Interviewer: How does a nanobody grip a site built largely from an alanine-rich helix, where short side chains offer little to hold? The target is an MDMPI C-terminal domain-containing protein from Thermomonosporaceae.

The target sequence is: MDDGRTPELRLAALAAHLSARRLDVGLDSRGLRVRKAQAKGHVEDTISCRVRPEDGGRLWYFTSGGEPIAPADRVTDAAVFVLGHLAGEGR

The starting nanobody, numbered sequentially along its chain, is: QVQLVESGGGSVQAGGSLRLSCAASGSTSNIIAIGWFRQAPGKEREGVAALFVLDRSTYYANSVKGRFTVSLDNAKNTVYLQMNSLKPEDTALYYCAAITLDRLRRTGTLGYGYWGQGTQVTVSA

Folding the sequences together gives this model.
Amino acid sequence: MDDGRTPELRLAALAAHLSARRLDVGLDSRGLRVRKAQAKGHVEDTISCRVRPEDGGRLWYFTSGGEPIAPADRVTDAAVFVLGHLAGEGR
Amino acid sequence: QVQLVESGGGSVQAGGSLRLSCAASGSTSNIIAIGWFRQAPGKEREGVAALFVLDRSTYYANSVKGRFTVSLDNAKNTVYLQMNSLKPEDTALYYCAAITLDRLRRTGTLGYGYWGQGTQVTVSA
């Protein structure tokens, strides 16, 4: 039986890293919502954490579009990716 | 359910070092992260460093990277902030704060819900 707390804890860990980097974060039923304000509105995405079959079933973070971000045990890499992703969002 | 007490603040000349302590008590097994924050007069509070308990990773603001180190003493439930090569710009009231799993489960909100009283750090030129 999978322990559901592992994906939740991994999203909480990523949220803590992003919040420490002054991003607006929230956790809801869809995942980890990350938002960055801009001059003409805002950029946001919702990050999920789930098993990636292609990588031996390890947990990964994903963008809302399904793009793999990083293994969930590489939380700092994930935070850097999300920052770069939001900077380029809308392309 | 978690109490945090900072200590180790004081006055030091530029280039000096200080070590701050954040002693945690209560339901410490529920702590997800311990963050260090600072606020100088007339400025917004800013995150300085964090220790993330689950993966044991750390975070440092760019302004302190290479000079500050966060560490954990599990036996004492204490997180330390070692501050080296201090600058007058580091002068601030320093706080530790905790993110906990029980508050996340209860509120659905991730955030630093428990805060210490703060300890003053003053760096003179």

Designer: Every verdict on binding here comes from a prediction, and the structures too are computed rather than measured.

Interviewer: The first step is L54E, in the binder's CDR2. What happens?

Designer: The starting design has no reliable pose, so the contacts of L54 are unknown. The replacement ranks lower. The variant cannot be placed with confidence either, leaving no structural explanation.

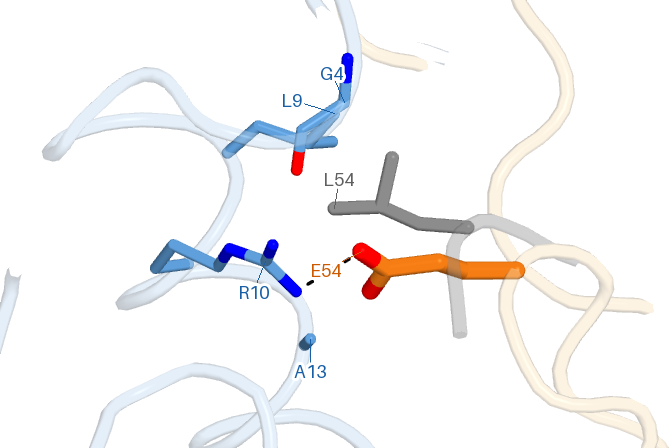
L54E is shown near target G4, L9, R10 and A13, with the old side chain gray, the new one orange and target residues blue. Only one of the repeated predictions is pictured each time, with dashes for its possible hydrogen bonds; some don't hold up in repeat predictions, and the text doesn't count them.

Interviewer: What about I32L, in CDR1?

Designer: I32 has no assignable contacts, and exchanging it for its isomer is predicted to be neutral. The binding geometry remains uncertain, and the starting design stays as the parent sequence, the best so far.

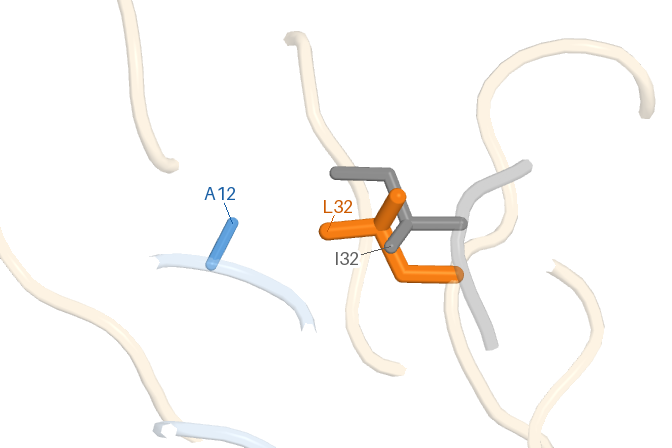
I32L is shown with target A12.

Interviewer: And L54T, back in CDR2?

Designer: With the leucine's partners still unknown, the smaller, more polar threonine is predicted to bind worse. No dependable pose emerges, though both results here may reflect a preference for a hydrophobic side chain.

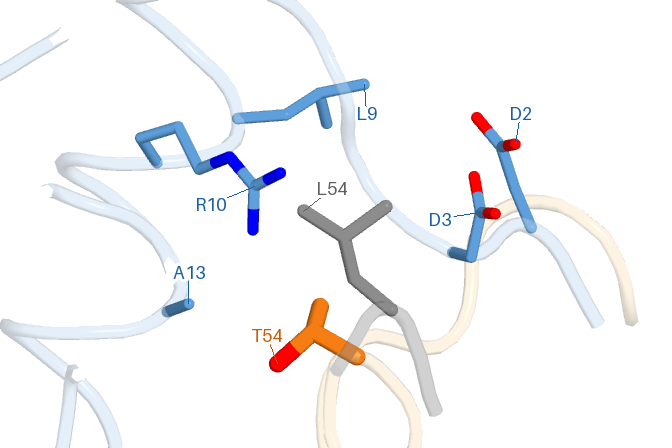
L54T is shown with target D2, D3, L9, R10 and A13.

Interviewer: How does A33K fare in CDR1?

Designer: The contacts of A33 are equally uncertain. This variant ranks far higher and becomes the parent sequence. The complex now has a credible pose, yet K33 only grazes target A20, so its contacts do not explain the size of the gain.

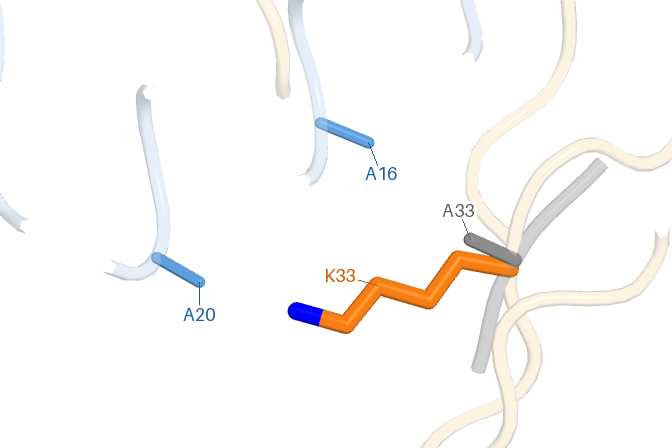
A33K is shown with target A16 and A20.

Interviewer: What does D55R do?

Designer: D55, in CDR2, hydrogen-bonds to target H17 and rests against target V75. With arginine, the modelled interaction gets much weaker. The pose becomes unreliable again, possibly because a long cation cannot reproduce the short carboxylate's pairing with histidine.

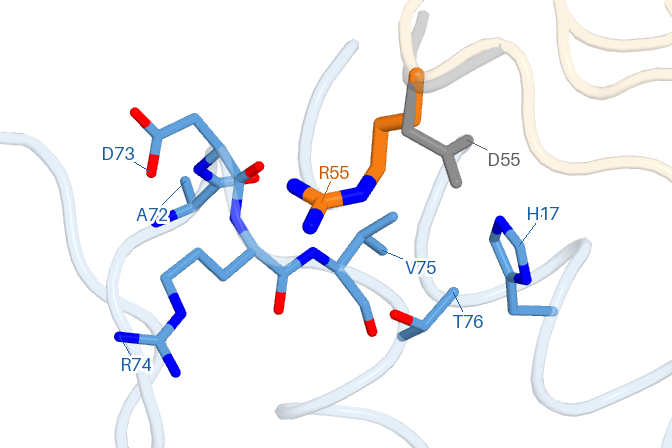
D55R is laid onto the earlier design's pose, beside target H17, R74, V75 and T76.

Interviewer: And F52Y, in the same loop?

Designer: F52 lies against target A16 and H17. The ranking hardly moves, and the parent sequence keeps phenylalanine. Tyrosine touches the same residues, suggesting that the ring does the work and the hydroxyl adds little. Binder V53 also loses contact with target M1.

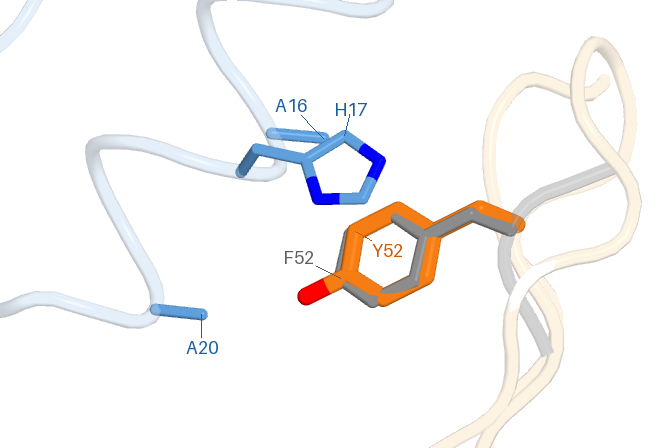
F52Y is shown with target A16, H17 and A20.

Interviewer: In CDR3, what comes of R105N?

Designer: R105 forms a salt bridge with target E8. The replacement is predicted to be deleterious. Asparagine hydrogen-bonds to E8 instead, while binder V53 and L54 lose their packing against target M1 and L9, respectively. The cost may lie in that wider shift.

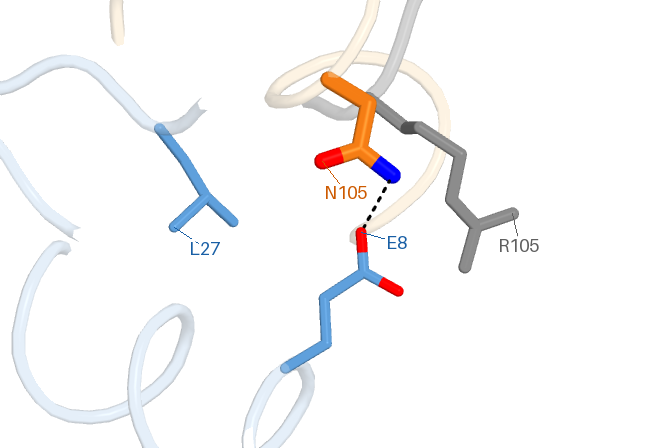
R105N is shown with target E8 and L27.

Interviewer: What about R105Y?

Designer: Starting from the same salt bridge, this step ranks lower. Tyrosine leans on target E8, L27 and D28, and binder I34 picks up target M1. Added contacts need not help, and the ring may be a poor match for those acidic neighbours.

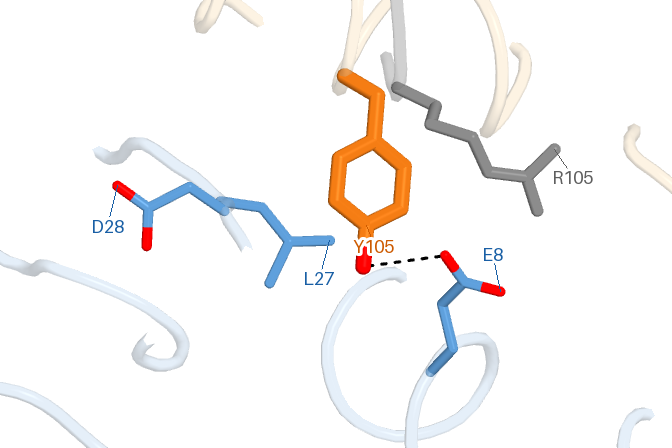
R105Y is shown with target E8, L27 and D28.

Interviewer: Further along CDR3, how does L110V compare?

Designer: L110 sits against target A15 and V25. The variant is predicted to bind better, so L110V joins A33K in the parent sequence. Valine meets target A15, A16 and S19, and binder I32 gains target L9. A shorter nonpolar side chain plausibly lets the binder settle closer to the helix.

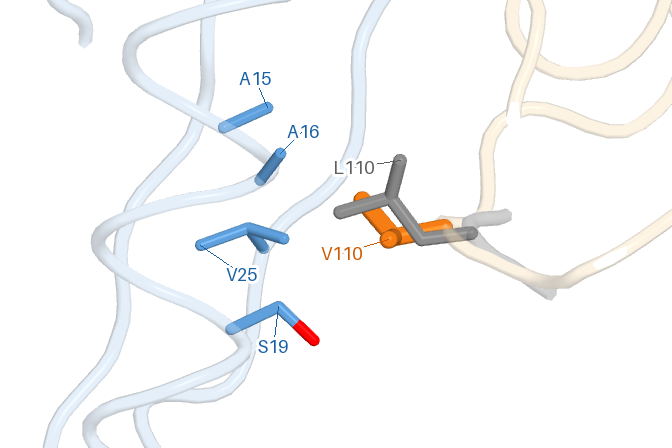
L110V is shown with target A15, A16, S19 and V25.

Interviewer: What happens with L101W?

Designer: L101, also in CDR3, touches target E8 and L9. Tryptophan ranks far lower. It reaches the same residues, but binder I32 and L54 both come away from L9, as though the bulky ring props the other loops off the helix.

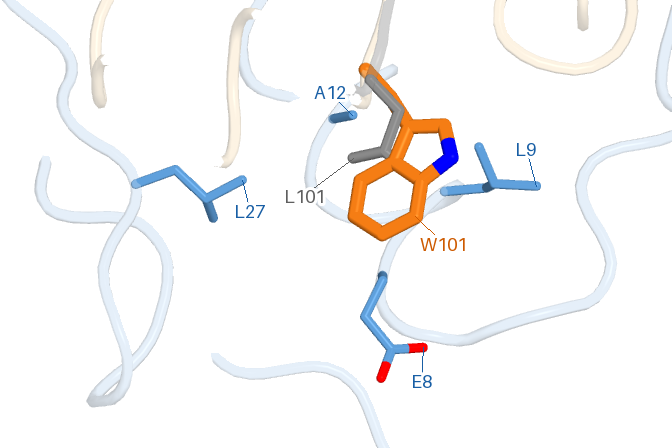
L101W is shown with target E8, L9, A12 and L27.

Interviewer: And L104T?

Designer: This CDR3 leucine spans target A12 and L27. The modelled interaction gets weaker. Threonine touches target A12 and A15, its backbone hydrogen-bonds to that of L27, and binder D55 gains a hydrogen bond to target T76. These apparently fail to repay the nonpolar packing lost against L27 and between binder I32 and target L9.

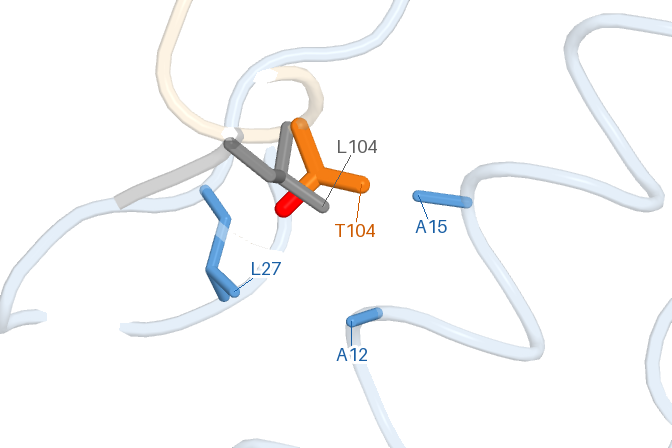
L104T is shown with target A12, A15 and L27.

Interviewer: Returning to CDR1, what does S29R do?

Designer: S29 only brushes target L9. The replacement is predicted to be neutral and is not kept. Arginine merely skims target M1, D3 and L9, which suggests a peripheral position.

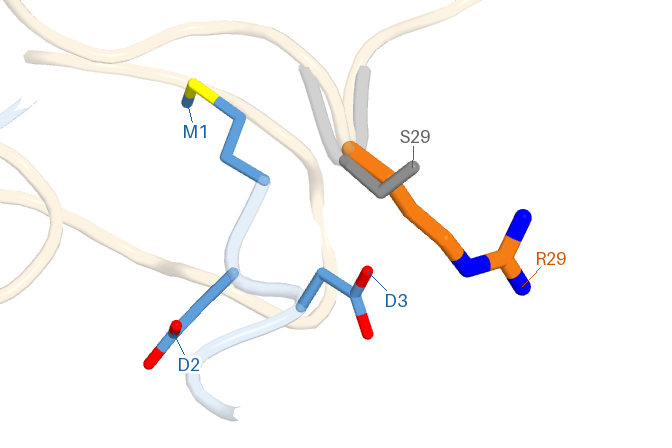
S29R is shown with target M1, D2 and D3.

Interviewer: How about I32D?

Designer: In the current parent sequence, I32 nestles against target L9 and A12. Aspartate is predicted to bind far worse. No trustworthy pose remains, probably because a carboxylate gives up water at this nonpolar patch and gets no partner in return.

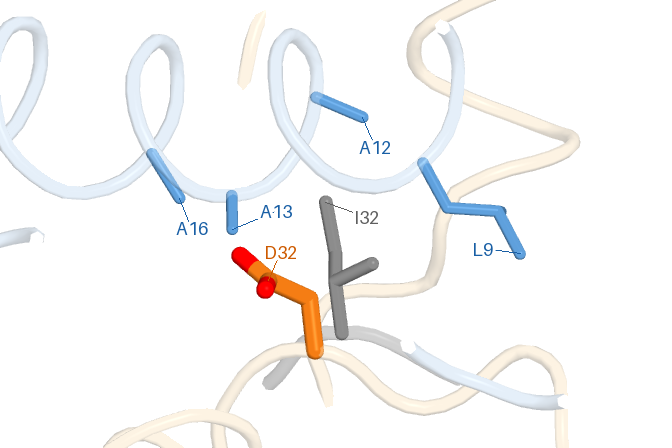
I32D is shown with target L9, A12, A13 and A16.

Interviewer: And next door, I31V?

Designer: I31 contacts target M1. The variant ranks about level, so isoleucine stays. Valine has no persistent contact with the target, implying that touching M1 matters little.

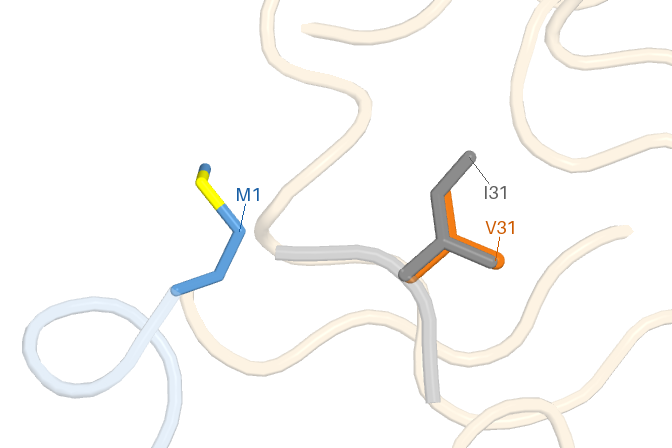
I31V is shown with target M1.

Interviewer: What does R105A give?

Designer: It removes the arginine that pairs with target E8. Predicted binding is essentially unchanged, and the parent sequence stands. Alanine scarcely reaches E8, so the salt bridge looks dispensable. Asparagine and tyrosine therefore probably bring penalties of their own.

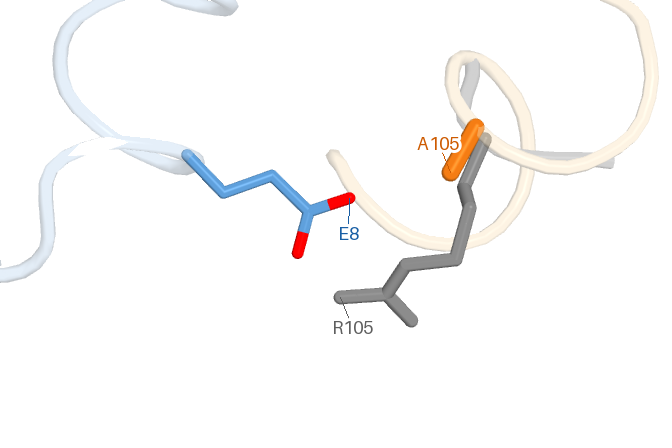
R105A is shown with target E8.

Interviewer: How does I32V fare?

Designer: It shortens the isoleucine lying on target L9 and A12. The replacement is predicted to be beneficial and enters the parent sequence. Valine keeps both contacts and adds target A13, while binder L101 gains target A12 and binder V110 loses target A16. The compact side chain seems to seat the helix more snugly.

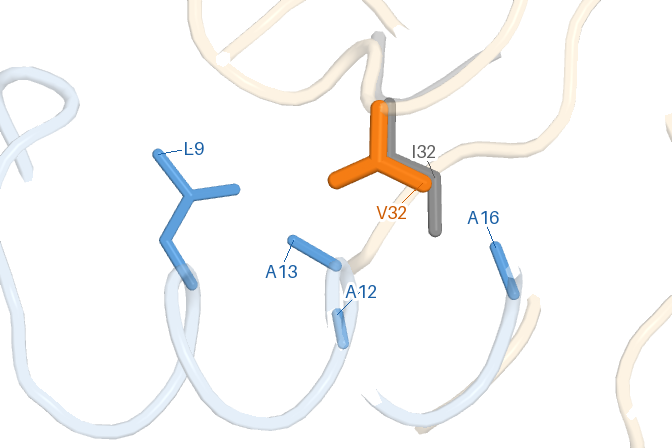
I32V is shown with target L9, A12, A13 and A16.

Interviewer: What about V110E?

Designer: V110 now rests on target A15, S19 and V25. With glutamate the design ranks far lower, so valine stays. E110 touches target A16, S19 and V25 and hydrogen-bonds to S19, but binder V32 loses target L9. That hydrogen bond probably cannot offset placing a longer, charged group on a mostly nonpolar surface.

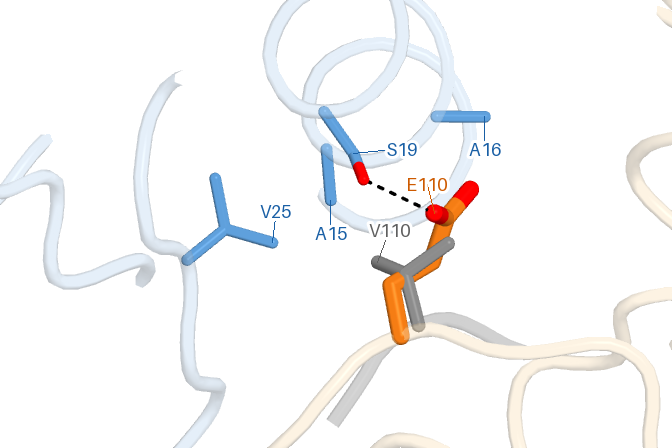
V110E is shown with target A15, A16, S19 and V25.

Interviewer: Which design ranks highest overall?

Designer: I32V+A33K+L110V, which has a confidently modelled interface and is predicted to bind far better than the start. Its sequence is: QVQLVESGGGSVQAGGSLRLSCAASGSTSNIVKIGWFRQAPGKEREGVAALFVLDRSTYYANSVKGRFTVSLDNAKNTVYLQMNSLKPEDTALYYCAAITLDRLRRTGTVGYGYWGQGTQVTVSA

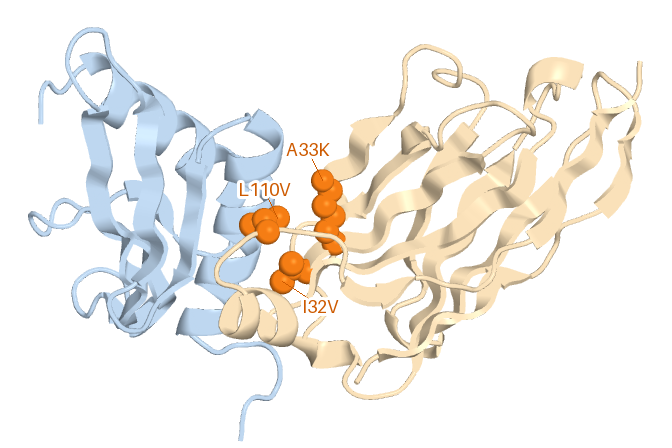
The whole final complex is shown with the target pale blue, the binder pale orange and the side chains of I32V+A33K+L110V as orange spheres.

Interviewer: So what does this target want from a binder?

Designer: The predictions favor compact nonpolar side chains against the alanine-rich helix: valine at binder position 32, over target L9, A12 and A13, and valine at 110, over target A15, S19 and V25. They favor leucine at 54, against target L9 and R10, at 101, against target E8, L9 and A12, and at 104, between target A12 and L27.

Around that core, either phenylalanine or tyrosine at binder position 52 covers target A16 and H17. Binder D55 hydrogen-bonds to H17, and binder G108 makes a backbone hydrogen bond with target L27, although no replacement tests it. Lysine at binder position 33 is strongly favored over alanine for reasons the contacts leave open. Positions 29 and 31 tolerate the replacements tried, and 105 accepts arginine or alanine.

The predictions argue against acidic residues at binder positions 32, 54 and 110, threonine at 54 or 104, arginine at 55, tryptophan at 101, and asparagine or tyrosine at 105. Overall, they favor a close nonpolar fit over extra hydrogen bonds gained at its expense.